The surface this binder covers combines a hydrophobic patch, two tyrosines and a few charged side chains, spread over helices, strands and loops. It belongs to an excisionase family DNA binding protein from Nonomuraea rubra.

Target sequence: MQTEEPITSVGRTETVACAACVGARFMSVGEAETVLGASKEYLYSGLRNGKFPGTSYGRARVILRSFVEEFVAQVETGRRIEFEEFAAEWRNSLEAAS

The starting minibinder, 82 residues long: QSRLERELEDAEYELNDVVARFILEAKSEEEIQEMIDIQDRILDVLEKNPEKAEEQRKVLKENEGDFESFKEAMEDFIRRNQ

Folding the sequences together gives this model.
Amino acid sequence: MQTEEPITSVGRTETVACAACVGARFMSVGEAETVLGASKEYLYSGLRNGKFPGTSYGRARVILRSFVEEFVAQVETGRRIEFEEFAAEWRNSLEAAS
Amino acid sequence: QSRLERELEDAEYELNDVVARFILEAKSEEEIQEMIDIQDRILDVLEKNPEKAEEQRKVLKENEGDFESFKEAMEDFIRRNQ
């Protein structure tokens, strides 16, 4: 008999929320390096200094997925913008929305 | 020296990225804390033994494919170099 899902659903909210929150909301610097064509040193420096939106788990740093995806989307529409300018706009928009 | 410093820097960045990938896939806070602990212990070993960076990079590359292999290999590296 396949074990039915635990009645507590111990992993349901926590597992889904953790996996959906962390992996769906963030990407590794390695993935961002591939997507952006930026160096890992550059991305880590920006994360460490608060230039790029992200979070850390101990010393491990991850970058906000929506930030990277929105930059790419804007470039794909033909907008001429440097990544650091976009990051500044992102930071400013967060302050205005607070 | 410059080459050793570069090797150590690369080891740190590569470890951080592998750990981040496992954290993004973690199923529990306990697993996340485990990964953080392993990273801290490896970096402590490398701080005390920077010449081991080349070996650590090789072991990492061979075992970055899944968390259980990563954990076993990193814990072995820590034990061998304490």

Structures and outcomes here are all computed, so a prediction rather than an assay settles each verdict. Every round changes the incumbent, the best binder so far, and is judged against it.

Binder helix 1 rests Y13 on target K40, E41 and Y44, hydrogen-bonds D17 to the target's G30 backbone, and sets I23 against target Y57. Is the Y13K/D17Y/I23T variant a stronger binder?

No, it is predicted to be far weaker, with no reliable placement on the target. Lost packing or a lost hydrogen bond could be responsible, but the three changes cannot be separated.

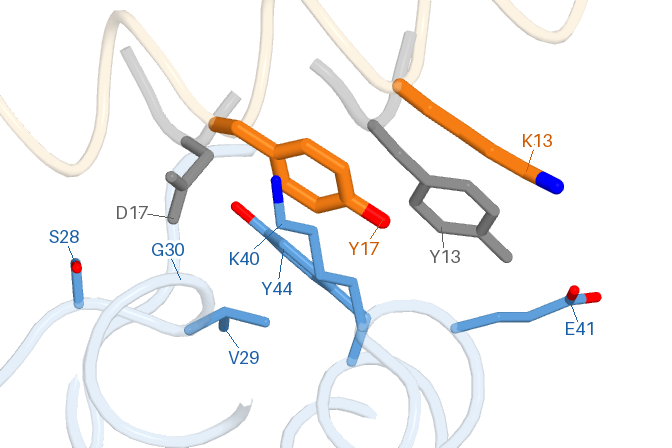
D17Y and Y13K near target G30, K40, E41 and Y44, with old side chains gray, new ones orange and target residues blue. Each close-up shows one of several predicted models, with close polar atoms joined by dashes; a bond that most other predictions lack is treated as absent in the text.

Binder R21 only grazes target S28, while binder K27 and E29 make no lasting contact. How would R21E/K27E/E29R change the interaction?

It is predicted to strengthen it, and this variant becomes the incumbent. E21 lies against target S28 and hydrogen-bonds to it, while target K40 trades its packing with binder Y13 for a salt bridge with binder D17. A carboxylate suits a serine hydroxyl, though no single change can claim the gain.

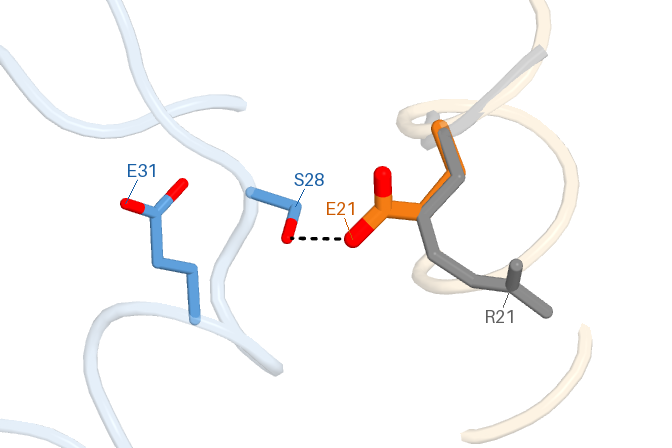
R21E beside target S28 and E31.

Binder D17 now engages target K40 and Y44, E21 holds target S28, and the binder's loop residue E27 has no regular partner. Would swapping the incumbent for D17Y/E21T/E27Q improve our hit?

No, a large setback is predicted, and the variant finds no dependable pose. Removing two interface carboxylates together plausibly undoes the polar contacts of helix 1.

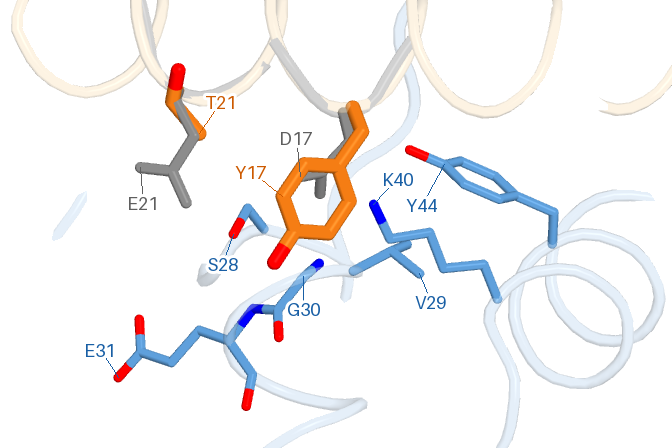
D17Y and E21T, overlaid on the incumbent's pose, near target S28, G30, K40 and Y44.

Briefly, what does D17T alone do to binding, given the aspartate's salt bridge to target K40?

It severely impairs predicted binding, leaving the placement uncertain. Threonine is small and polar but uncharged and branched, which suggests that polarity alone is not enough here.

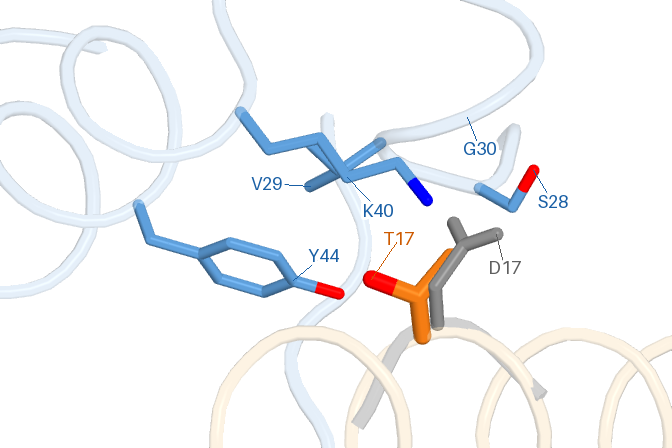
D17T, overlaid on the incumbent's pose, near target G30, K40 and Y44.

In binder helix 2, Q39 leans on target R59 and hydrogen-bonds to the target's A60 backbone. Can I order Q39H without worrying about losing binding?

Yes, binding is expected to improve, and Q39H joins the incumbent. Histidine gives up the hydrogen bond but packs against both R59 and A60, so its flat ring may fit this spot better than a flexible amide.

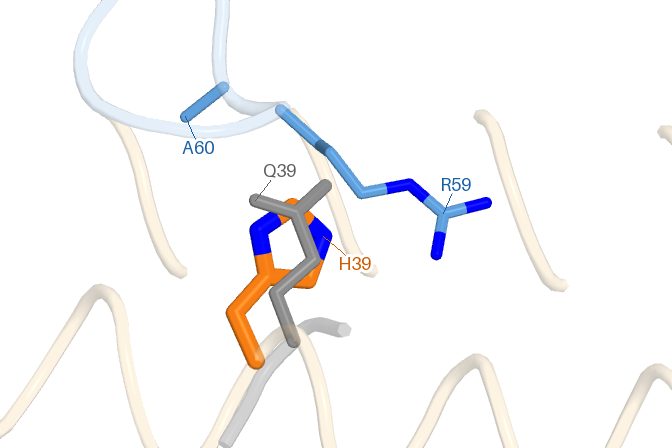
Q39H beside target R59 and A60.

Binder D17 bonds with target G30, K40 and Y44; binder L24 nestles among target V22, G23, F26, M27, S28 and V62; and binder I32 skims target A19 and Y57. Does D17E/L24F/I32T help, hurt or make no difference?

It hurts predicted binding. F24 keeps the same neighbors, T32 skims Y57, and binder N16 gains contacts with target Y44, A60 and R61. E17 bonds to target S28 and G30 but loses K40 and Y44. Its extra length may misplace the charge, although the other changes could contribute.

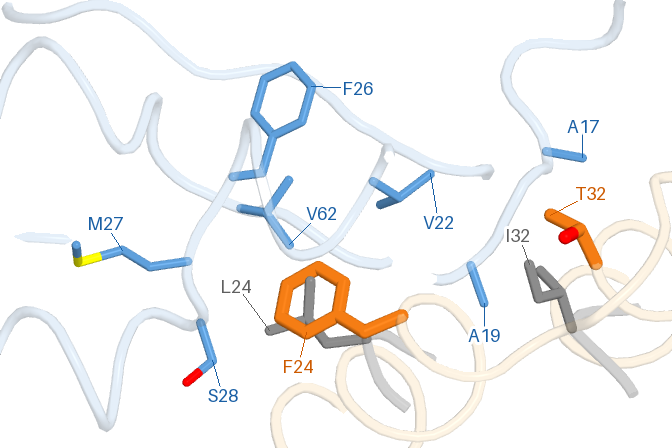
L24F and I32T with target A19, V22, F26, M27 and V62.

E64 sits in a binder loop with no stable hold on the target. Is the E64A variant a stronger binder?

No, it is predicted to bind about as well, so the incumbent stays. Alanine is also out of contact, which probably explains the result, and binder Y13 regains target K40 to no evident benefit.

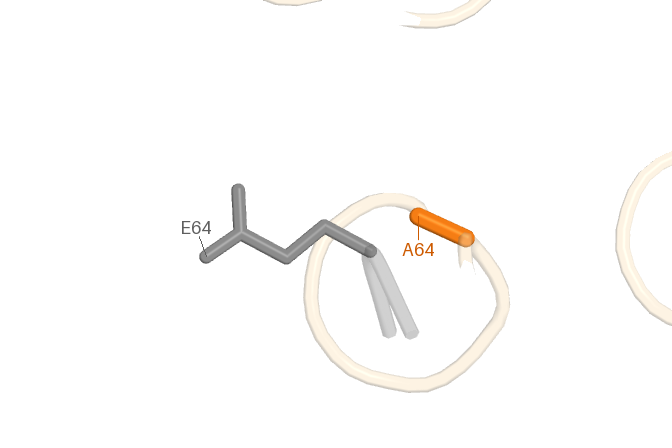
E64A, with no target residue near enough to draw.

Binder Y13 lies on target E41 and Y44, D17 ties together target G30, K40 and Y44, and E27 brushes target A19. How would Y13W/D17M/E27W change the interaction?

It is predicted to weaken it greatly. W13 keeps the tyrosine's partners and W27 reaches target C18, but M17 merely grazes Y44. The binder shifts, and its E47 loses a salt bridge to target R59. Losing the aspartate is a likely cause, though this round does not isolate it.

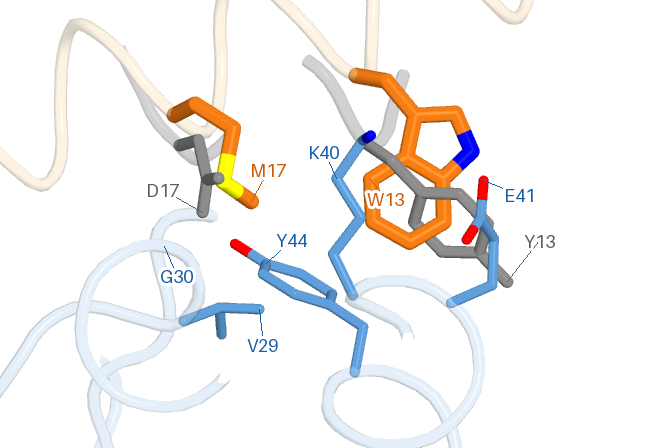
D17M and Y13W near target G30, K40, E41 and Y44.

N16, in binder helix 1, rests against target Y44. Would replacing the incumbent with N16G improve our hit?

No, the prediction is a lateral move, and N16 stays. Glycine hardly reaches Y44, suggesting that the asparagine's packing adds little.

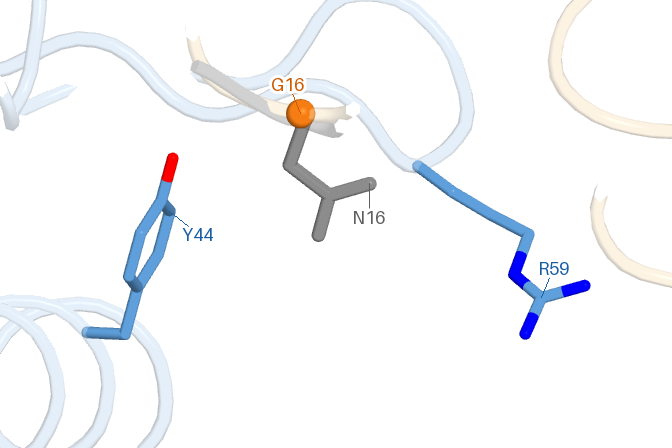
N16G with target Y44 and R59.

Binder E47, in helix 2, forms a salt bridge with target R59. In short, what does E47V do to binding?

It has no appreciable predicted effect and is not kept. Valine makes no lasting contact, so the bridge appears dispensable, perhaps because other helix 2 residues also hold R59.

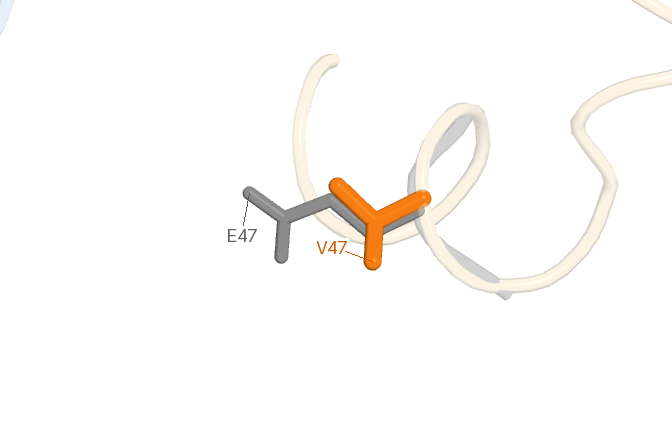
E47V, with the old binder overlaid on the new pose and no target residue near enough to draw.

The binder's loop residue A26 lightly touches target A19 and A20. Can I order A26I without risking binding?

No, binding is expected to drop. Isoleucine finds no steady partner and the pose shifts, bringing binder E27 onto target C18 and parting binder E47 from target R59. The branched side chain may be too bulky for the loop's original position.

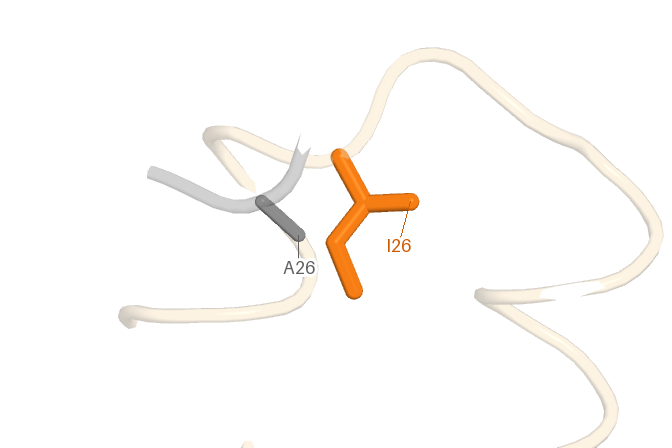
A26I, with no target residue within drawing range.

The binder's own E31, in helix 2, has no persistent target contact. How does E31Q rate: helpful, harmful or neutral?

Neutral, by prediction, and the incumbent stands. Glutamine stays clear of the target too, so this charge seems to matter little.

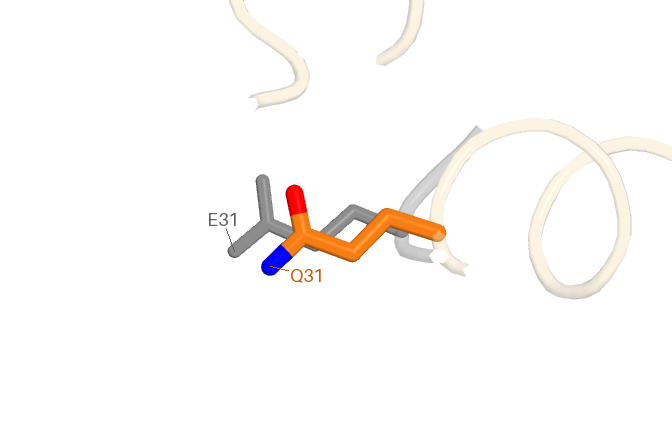
Binder change E31Q, with no target residue close enough to show.

Binder I23 sits against target Y57. Is the I23W variant a stronger binder?

No, it is predicted to be much weaker. Tryptophan spreads over target V22, S56, Y57, A60 and V62, while binder E47 loses its bridge to target R59. These contacts do not explain the drop, since E47V sheds that bridge harmlessly. Possibly the large ring keeps the helices from seating well.

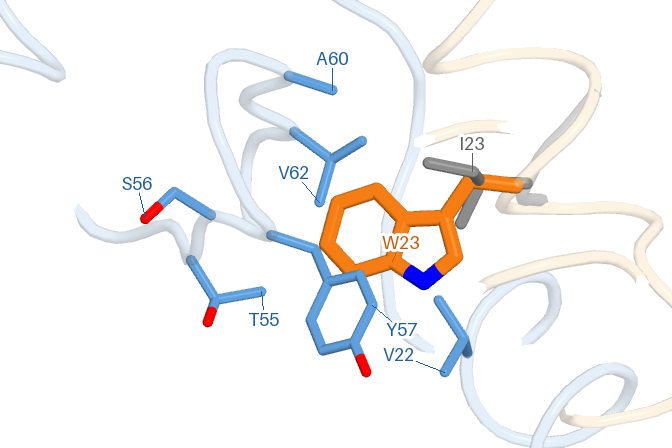
I23W among target V22, S56, Y57, A60 and V62.

Binder D17 bonds to target G30, K40 and Y44, while in binder helix 2, R29 grazes target A17 and A19 and L43 leans on target R59. How would D17L/R29E/L43N alter the interaction?

It is predicted to weaken it sharply, and no trustworthy pose emerges. Leucine cannot replace the aspartate's salt bridge, though the charge reversal at 29 and the polar residue at 43 may share the blame.

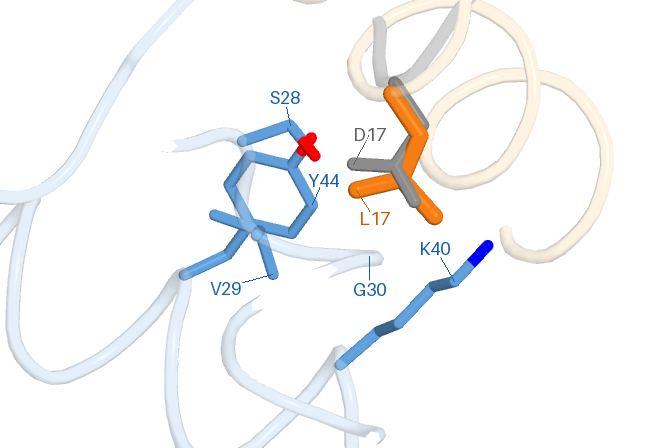
D17L, overlaid on the incumbent's pose, near target G30, K40 and Y44.

Binder Y13 covers target E41 and Y44. Would trading the incumbent for Y13L improve our hit?

No, predicted binding is about level, so Y13 remains. Leucine covers the same residues, although binder I36 slips off target G58. An aromatic ring seems unnecessary for this packing.

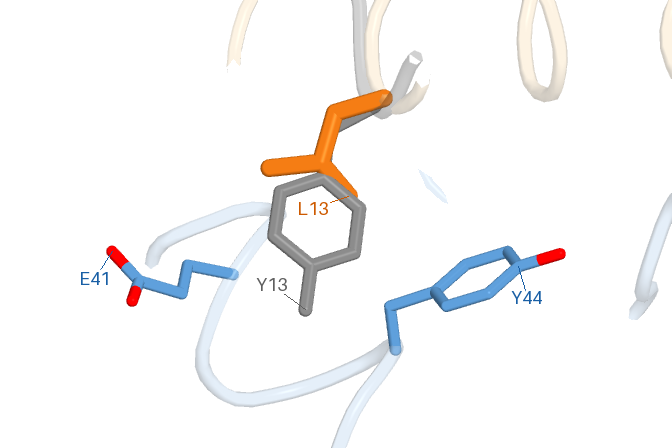
Y13L beside target E41 and Y44.

Briefly, what does D17Q do to binding, where the aspartate links target G30, K40 and Y44?

It greatly impairs predicted binding. Glutamine hydrogen-bonds to target S28 and the G30 backbone but lets go of K40 and Y44, and renewed packing of binder Y13 on K40 does not compensate. The glutamate variant makes similar bonds and suffers less, hinting that charge matters as well as length, though its other changes blur the comparison.

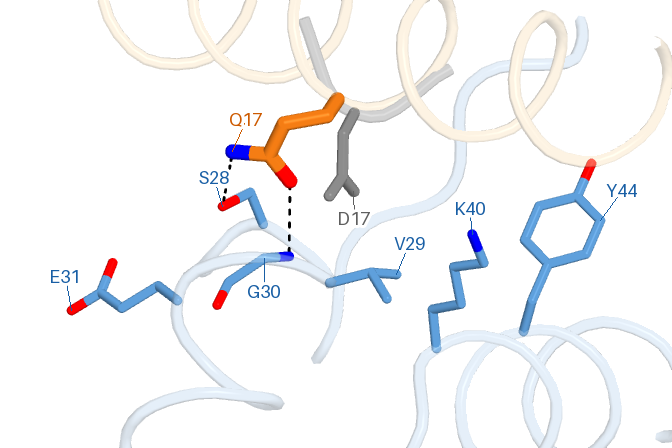
D17Q near target S28, G30, K40 and Y44.

The best design overall carries R21E/K27E/E29R/Q39H. It has a confidently modelled interface and is predicted to bind far better than the start.

Its sequence: QSRLERELEDAEYELNDVVAEFILEAESREEIQEMIDIHDRILDVLEKNPEKAEEQRKVLKENEGDFESFKEAMEDFIRRNQ

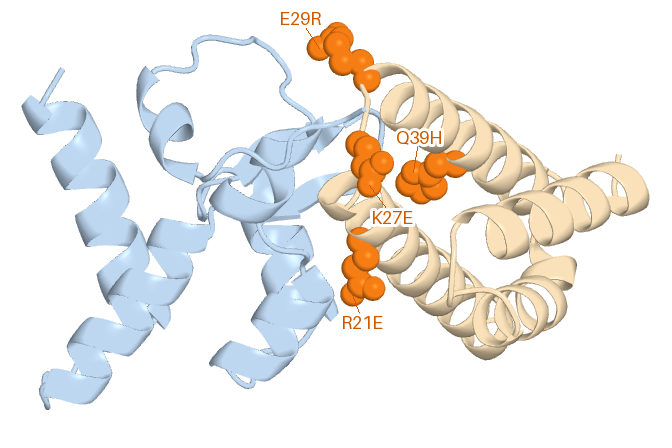
The whole final complex, with the target pale blue, the binder pale orange and side chains that differ from the start as orange spheres.

What does this target want from a binder?

The predictions most clearly favor aspartate at binder position 17, a short, negative side chain that meets target G30, K40 and Y44. Every variant replacing it fares worse. Along helix 1, the favored design also sets E21 on target S28, L24 in the hydrophobic patch around target F26, and I23 on target Y57. Either tyrosine or leucine serves at position 13. In helix 2, the predictions prefer histidine to glutamine at 39, against target R59 and A60. Binder I36 covers target Y57 and G58, while binder L43 and the acidic D44 and E47 surround R59.

Binder positions 16, 31, 47 and 64 each tolerate the change tried. The predictions argue against tryptophan at 23 and isoleucine at 26: added bulk there lowers expected binding, even when, as at 23, it touches more of the target.